Substitutions in a minibinder against a type III secretion protein

A helical surface rich in tryptophan and tyrosine poses a mixed chemical problem. Its rings offer broad nonpolar faces, but they also carry hydrogen-bonding groups and lie among charged side chains and exposed loop backbone. A binder has to cover the rings without stranding polar groups away from water. Here the surface belongs to a type III secretion protein from Pseudomonadota, possibly one domain of it, and the binder has 65 residues. All structures and binding effects described here are computational predictions, not measurements.

Target sequence: MPDSRLTLSTLLSLKKRRERRIRREITRLDREGDELNQRKQQLLQAHQQLWQQWRESSGQEQTLTPQQWKLYRAQLAGYYQQDHALQSQVAVTDNMFSRLQMEKDDQHLLLRQVLMEQEKLNILME

Starting binder sequence: MSKIEKEALKAAKKALKKNGGDVDKTLKKARKKYPKSGSQKSMLFFLVFVKQLEKEAKKQEKKKQ

In silico complex, binder last:
């Protein structure tokens, strides 16, 4: 350990390696966030299409037979079940996005810390 | 029972009374009025409303037999 400059240079290299790992993780989290946004838009579009289909299929009927009552209730229940499933998937997607954002915030804090440590080493080396 | 479900049952009974217990007339009018939107709450309301009307229709048919 006679050459403290070589020791500091090795430590700086380790910090730069950690910085690159953190930056790669942030890039991965950004990509996942884009995928979640695309998924959410697909779900919202599916919901809009389901509602449009319902509006177009709502014909006026004068009197319903017992068989027609059963069919109508089943159709409405089916619409409700599909809508409920879509809304549940949107909620899951929103929760995943919130957790992803929290992870990204954590990585940005780690990045800031590692950059400050590198700056301290640079000052010590000259 | 949820608040929306209670409101739907109450609305169905009120609509039936307004139409003299005529389930077919009540449904015909309700299909023009409901669901008020594509939201989950609006669809649940109308589903429960229709279930109550179907229950009443079955009850009325049983009395005729």
């Amino acid at each position: 350990m006679p050459d403290s400059r070589l020791t500091l240079s090795t430590l700086l290299s380790l910090k730069k390696r950690r910085e690159r790992r953190i930056r790669r993780e942030i890039t991965r989290l950004d990509r996942e966030g884009d995928e979640l946004n695309q998924r959410k838009q697909q779900l919202l579009q599916a919901h809009q299409q389901l509602w449009q289909q319902w509006r177009e299929s709502s014909g006026q009927e004068q009197t319903l037979t017992p068989q027609q009552w059963k069919l109508y209730r089943a159709q409405l229940a089916g619409y409700y079940q599909q809508d409920h499933a879509l809304q549940s998937q949107v909620a899951v997607t929103d929760n995943m996005f919130s957790r992803l954002q929290m992870e990204k915030d954590d990585q940005h804090l780690l990045l800031r810390q590692v950059l400050m440590e590198q700056e301290k080493l640079n000052i010590l080396m000259e | 029972m949820s608040k929306i479900e209670k409101e739907a049952l109450k609305a169905a009974k009120k609509a039936l009374k307004k139409n003299g217990g005529d389930v077919d007339k009540t449904l015909k009018k309700a299909r023009k009025k409901y669901p008020k939107s594509g939201s989950q709450k609006s669809m649940l309301f109308f589903l429960v409303f229709v279930k109550q009307l179907e229950k009443e229709a079955k009850k009325q048919e049983k009395k005729k037999q």

The binder meets the target with its second helix, its third helix and the loop between them. Each mutant is made from the working design, the best one so far, and compared with it.

The first mutant is Q40H+K51E, both in the third helix. Binder Gln40 hydrogen-bonds to target Tyr80 and the backbone of His84, while binder Lys51 lies against target Arg73. The interaction is predicted to benefit, and this becomes the working design. His40 hydrogen-bonds to target Tyr80 and Asp83 and also contacts His84 and Gln87. Glu51 still touches target Arg73 and, although no salt bridge appears, replaces a like charge with an opposite one. Either substitution could account for the gain.

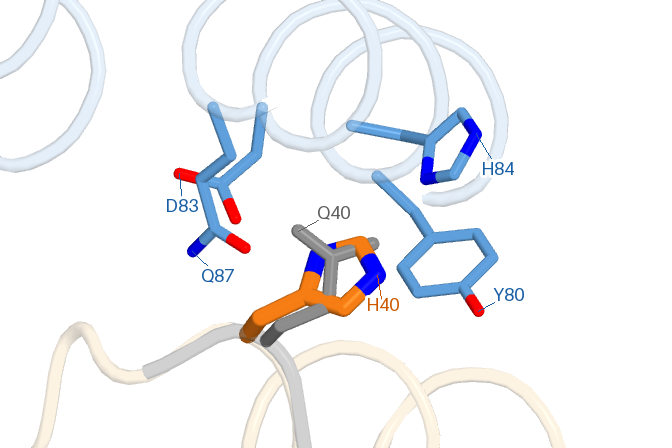
Q40H near target Tyr80, Asp83, His84 and Gln87, with the old side chain gray, the new one orange and target residues blue. Here and below, any dashes link polar atoms that lie close in one sampled model; some don't hold up in repeat predictions, and the text doesn't count them.

In P35S+H40Q, the binder loses loop residue Pro35, which only grazes target Trp54 and Arg55, along with His40 and its bonds to target Tyr80 and Asp83. Set against the working design, predicted binding is inferior. Ser35 settles against target Trp54 and Arg55, but Gln40 rests on target Tyr80 and His84 without hydrogen bonds. The lost bonds may contribute, though the two substitutions cannot be separated.

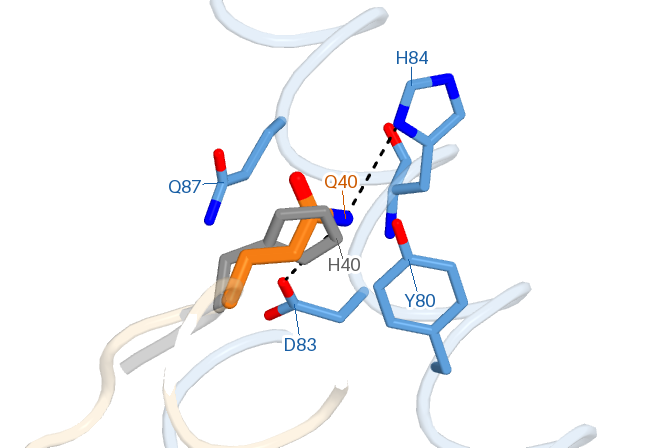
H40Q beside target Tyr80, Asp83, His84 and Gln87.

P35I changes only that proline, at the fringe of target Trp54 and Arg55. The computed verdict is an equivalent binder, so the proline stays. Ile35 makes fuller contact with both residues, while binder Leu27 loses touch with target Leu64. Extra nonpolar bulk on this loop seems to bring no net advantage.

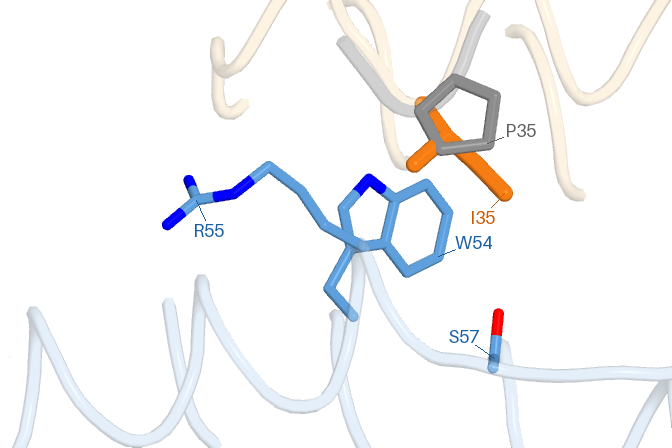
P35I with target Trp54, Arg55 and Ser57.

H40K replaces the binder ring that bonds to target Tyr80 and Asp83 with a long, flexible cation. This mutant is predicted to bind about as strongly as the working design and is not adopted. Lys40 finds no stable partner, but binder Lys28 gains a salt bridge to target Glu61, and binder Arg31 a hydrogen bond to target Tyr72. These may compensate, or the histidine's bonds may be worth less than they appear.

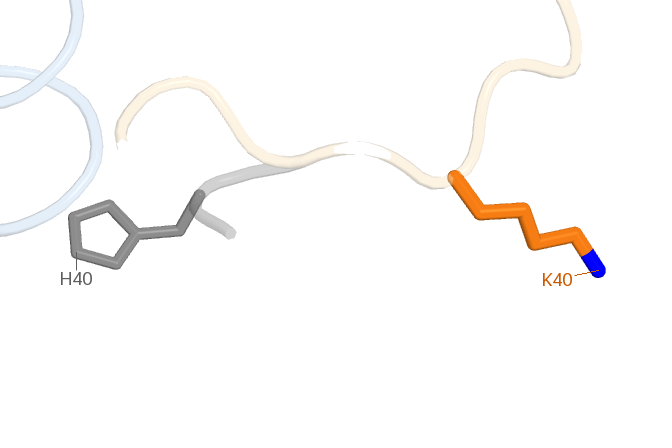
H40K, with the old binder laid onto the new pose and no target residue near enough to draw.

M43I alters a third-helix methionine that lies against target Trp54, Tyr80 and Asp83. For predicted binding, the substitution is very harmful. The mutant cannot be placed reliably on the target, so its contacts are unknown. Methionine is unbranched and can bend between rings, whereas isoleucine branches next to the backbone. Shape probably matters here as well as hydrophobicity.

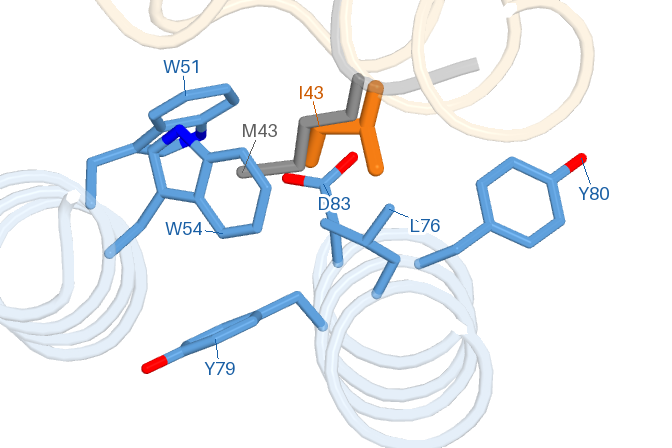
M43I among target Trp51, Trp54, Leu76, Tyr79, Tyr80 and Asp83.

P35G removes the binder side chain that brushes target Trp54 and Arg55. The prediction is essentially no effect, and the working design stands. The Gly35 backbone hydrogen-bonds to target Trp54, while binder Leu27 again leaves target Leu64. With glycine and isoleucine both tolerated, side-chain size appears unimportant at this position.

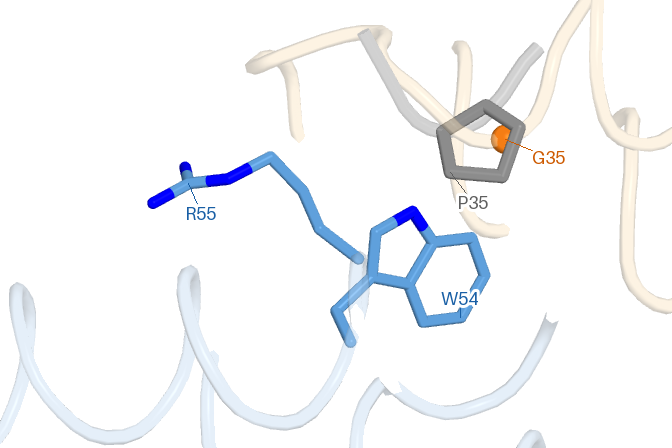
P35G next to target Trp54 and Arg55.

K36R+G38N changes two more binder loop residues. Both skim target Trp51, and Gly38 also passes target His47. The modelled interaction is largely unaffected, and neither substitution is kept. Asn38 leans on target Trp51 and hydrogen-bonds to Arg55, while Arg36 holds no lasting contact. An exposed hydrogen bond may gain little over the bonds to water that it replaces.

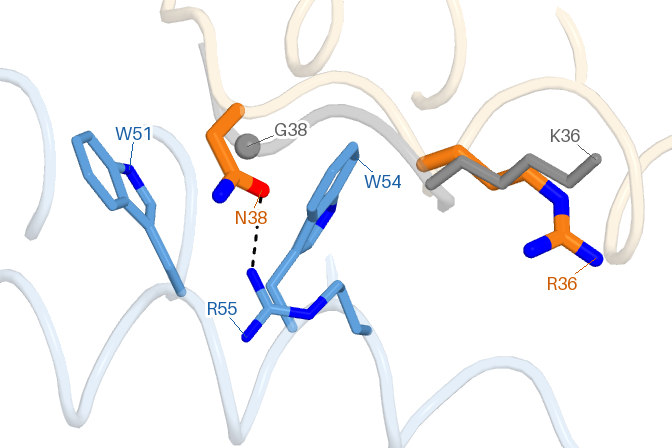
G38N and K36R with target Trp51, Trp54 and Arg55.

D24F+A57L enlarges two binder residues: Asp24 in the second helix, which hydrogen-bonds to target Thr63, and Ala57 in the third, which touches target Trp69. Compared with the working design, computed binding is inferior. Both new side chains contact target Trp69, and Phe24 stays against Thr63 but cannot hydrogen-bond to it. Losing that bond or crowding the tryptophan could explain the decline.

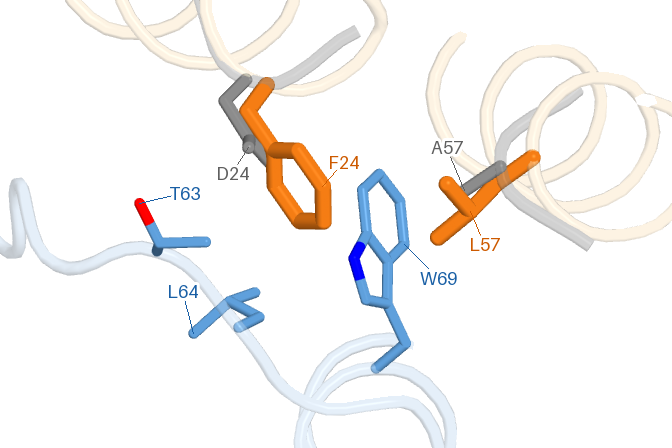
D24F and A57L around target Thr63, Leu64 and Trp69.

F46M+E54L changes two third-helix residues. Binder Phe46 contacts target Trp54 and Leu76, while binder Glu54 lies against target Trp69 and forms a salt bridge with Arg73. The predicted verdict is a severely impaired binder, with no dependable model of the complex. Leucine cannot pair with arginine, and methionine lacks phenylalanine's flat face, so either loss could be responsible.

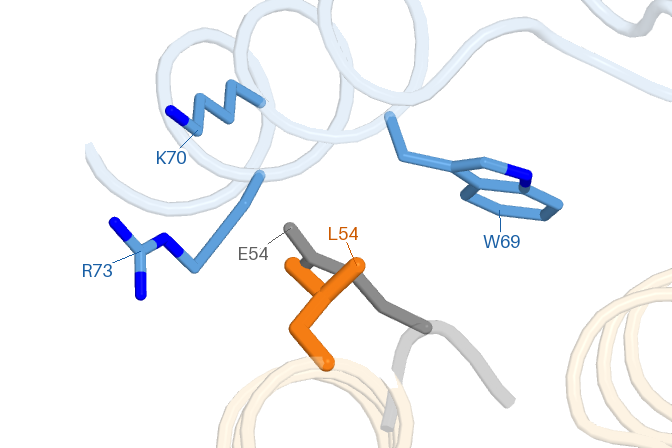
E54L near target Trp69, Lys70 and Arg73.

H40T puts a small hydroxyl-bearing residue in place of the histidine that spans target Tyr80, Asp83, His84 and Gln87. This binder is expected to bind about as strongly as the working design, which keeps His40. Thr40 touches target Tyr80 and bonds to Asp83 through both side chain and backbone. The wider reach of the histidine is apparently dispensable.

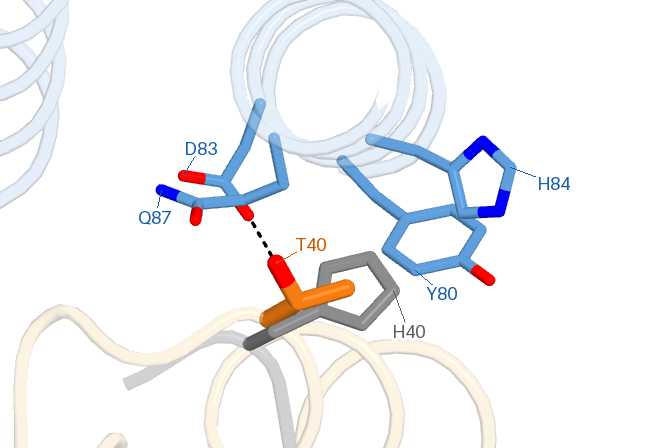
H40T with target Tyr80, Asp83, His84 and Gln87.

R31Y+E54F introduces two rings. Binder Arg31, in the second helix, hydrogen-bonds to the backbone of target Gly59 and Gln60, and binder Glu54 pairs with target Arg73. The combination is predicted to be very harmful to binding, and no trustworthy arrangement emerges. The missing carboxylate is a suspect shared with F46M+E54L, although tyrosine may also fit poorly against the target backbone.

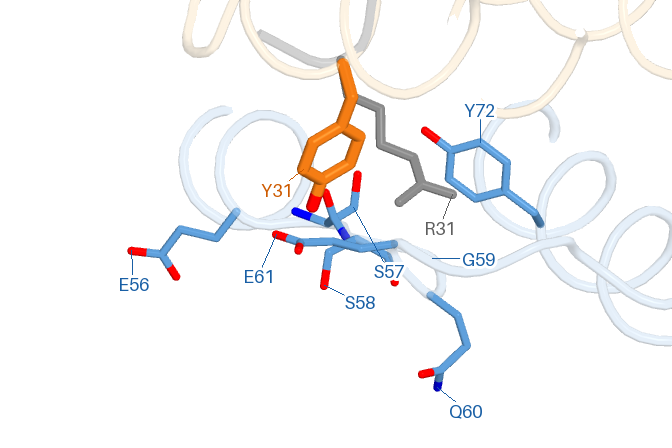
R31Y, laid onto the earlier design's pose, with target residues Glu56 through Glu61 and Tyr72.

V23G+L44N removes two nonpolar binder side chains, Val23 on target Trp69 and Leu44 on target Tyr80. The computed effect on binding is unfavorable. Gly23 hardly reaches its tryptophan, and Asn44 still meets its tyrosine but presents a polar amide. Poorer coverage of the rings is a likely cause, and glycine may also destabilize the second helix.

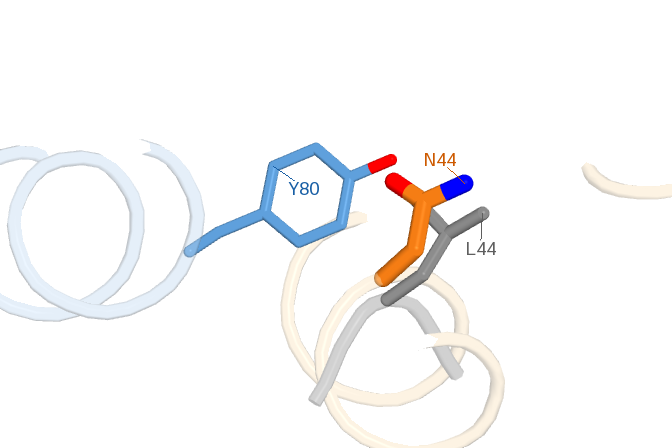
L44N against target Tyr80.

D24N+E54R neutralizes the binder aspartate bonded to target Thr63 and reverses the charge of the glutamate paired with target Arg73. The predicted interaction suffers greatly. Asn24 hydrogen-bonds to the backbone of target Leu64. Arg54 still contacts target Trp69 and Arg73, but now places one positive charge beside another. Binder Glu51 takes up a salt bridge with that target arginine without rescuing the mutant. Repulsion is the likeliest explanation.

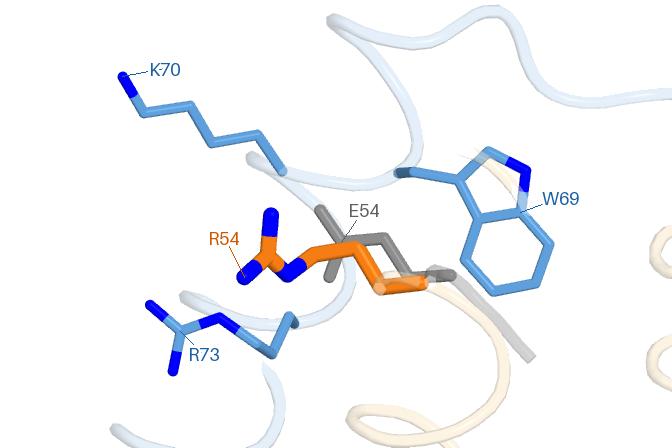
E54R beside target Trp69, Lys70 and Arg73.

H40N offers a short amide in place of the binder ring bonded to target Tyr80 and Asp83. Predicted binding is indistinguishable from that of the working design, so histidine remains. Asn40 bonds to target Asp83 and the backbone of Tyr80, and touches His84 and Gln87. Given that lysine and threonine also serve, this position seems to accept varied polar residues, and the contacts alone do not settle why the glutamine mutant fares worse.

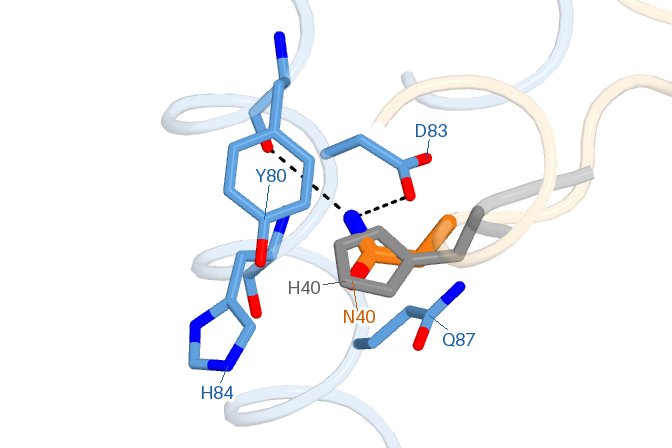
H40N among target Tyr80, Asp83, His84 and Gln87.

R31Q+P35G replaces binder Arg31, bonded to the backbone of target Gly59 and Gln60, and Pro35, in glancing contact with target Trp54 and Arg55. The computed verdict is an improved binder, and it becomes the working design. Gln31 contacts target Ser58 and hydrogen-bonds to Tyr72, while the Gly35 backbone bonds to target Trp54. Since P35G alone is neutral, the gain points to glutamine, by itself or helped by a more flexible loop. Arginine also reaches target Tyr72 in several neutral mutants, so the shorter, uncharged side chain may matter more than that bond.

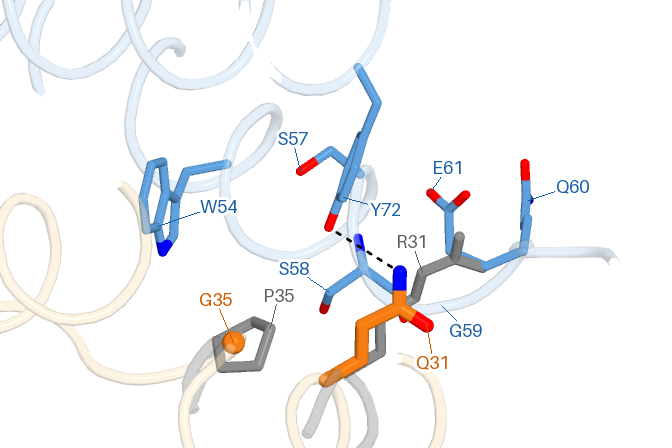
R31Q and P35G with target Trp54, Ser57 through Glu61, and Tyr72.

L44I+E51I places isoleucine at two third-helix sites, where binder Leu44 touches target Tyr80 and binder Glu51 touches target Arg73. This mutant is predicted to bind far more weakly than the working design, and its position on the target is uncertain. Branching near the backbone may disturb packing, or removing a negative charge beside the arginine may be costly. The pair does not distinguish these possibilities.

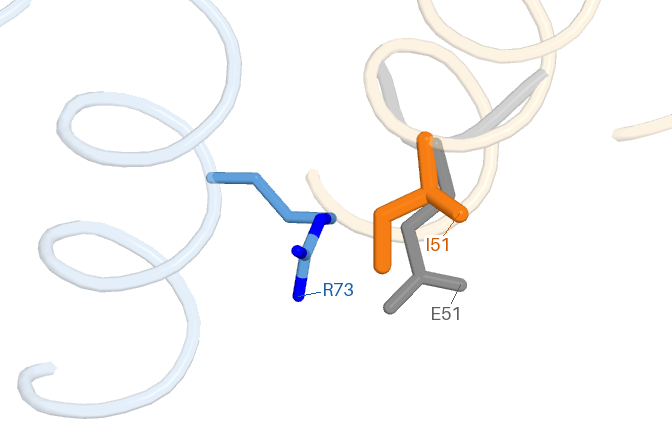
E51I, laid onto the earlier design's pose, near target Arg73.

L47D+E54R changes binder Leu47, nestled among target Leu76, Ala77 and Tyr80, together with Glu54, the partner of target Arg73. For modelled binding, this is very harmful, leaving no credible bound structure. Aspartate would bring a charge into a nonpolar patch, and arginine would face a like charge. Because E54R also appears in another badly weakened mutant, the cost of L47D itself is unknown.

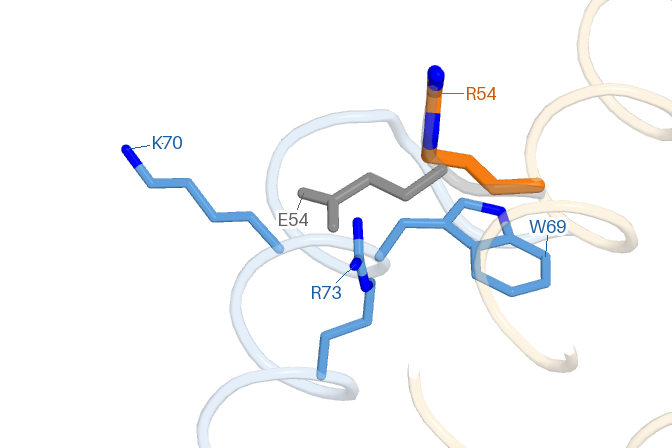
E54R with target Trp69, Lys70 and Arg73.

D24N on its own changes a binder aspartate that now touches target Thr63 without a hydrogen bond. The predicted effect is favorable, and the substitution joins the working design. Asn24 keeps that contact and bonds to the backbone of target Leu64, plausibly because an amide can donate a hydrogen bond where a carboxylate cannot. Binder Lys28 also gains a bond to target Thr63, although Gly35 loses its bond to target Trp54. This result strengthens the case against the arginine in D24N+E54R, though that mutant has a different parent.

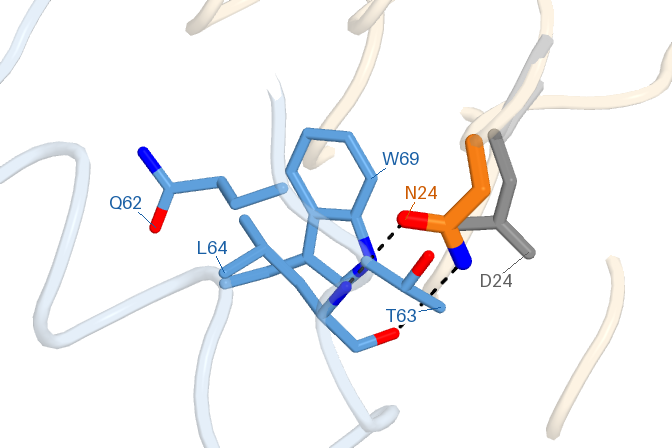
D24N beside target Gln62, Thr63, Leu64 and Trp69.

The best design overall carries D24N+R31Q+P35G+Q40H+K51E. It is predicted to bind far better than the starting binder, and its interface is modelled with confidence.

Final binder sequence: MSKIEKEALKAAKKALKKNGGDVNKTLKKAQKKYGKSGSHKSMLFFLVFVEQLEKEAKKQEKKKQ

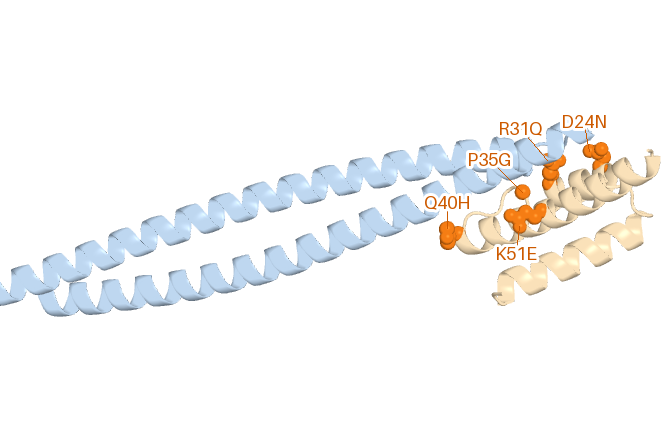
The final complex, with the target pale blue, the binder pale orange and side chains that differ from the start shown as orange spheres.

The predictions favor a nonpolar core with well-matched polar residues around it. Binder Met43, Leu44, Phe46, Leu47 and Val50 cover the target patch formed by Trp54, Tyr72, Leu76 and Tyr80, while binder Val23, Leu27, Leu53 and Ala57 surround target Trp69. The clearest evidence on shape is at binder position 43, where flexible methionine is strongly preferred to isoleucine. Support for the other core residues comes from paired substitutions or contacts alone.

Opposite target Arg73, the predictions favor glutamate at binder position 54, probably supported by another at 51. Every mutant lacking Glu54 fares far worse, although each carries a second substitution. Along the target stretch from Ser58 to Leu64, they favor neutral amides, binder Asn24 and Gln31, that can bond to exposed backbone. Binder position 40 accepts several polar side chains, and the loop around position 35 tolerates change, with little gained from added contact alone. The changes to avoid are a positive charge facing target Arg73, isoleucine at binder position 43 and, more tentatively, stripping nonpolar cover from the target's rings or trading the binder's polar contacts for hydrophobic bulk.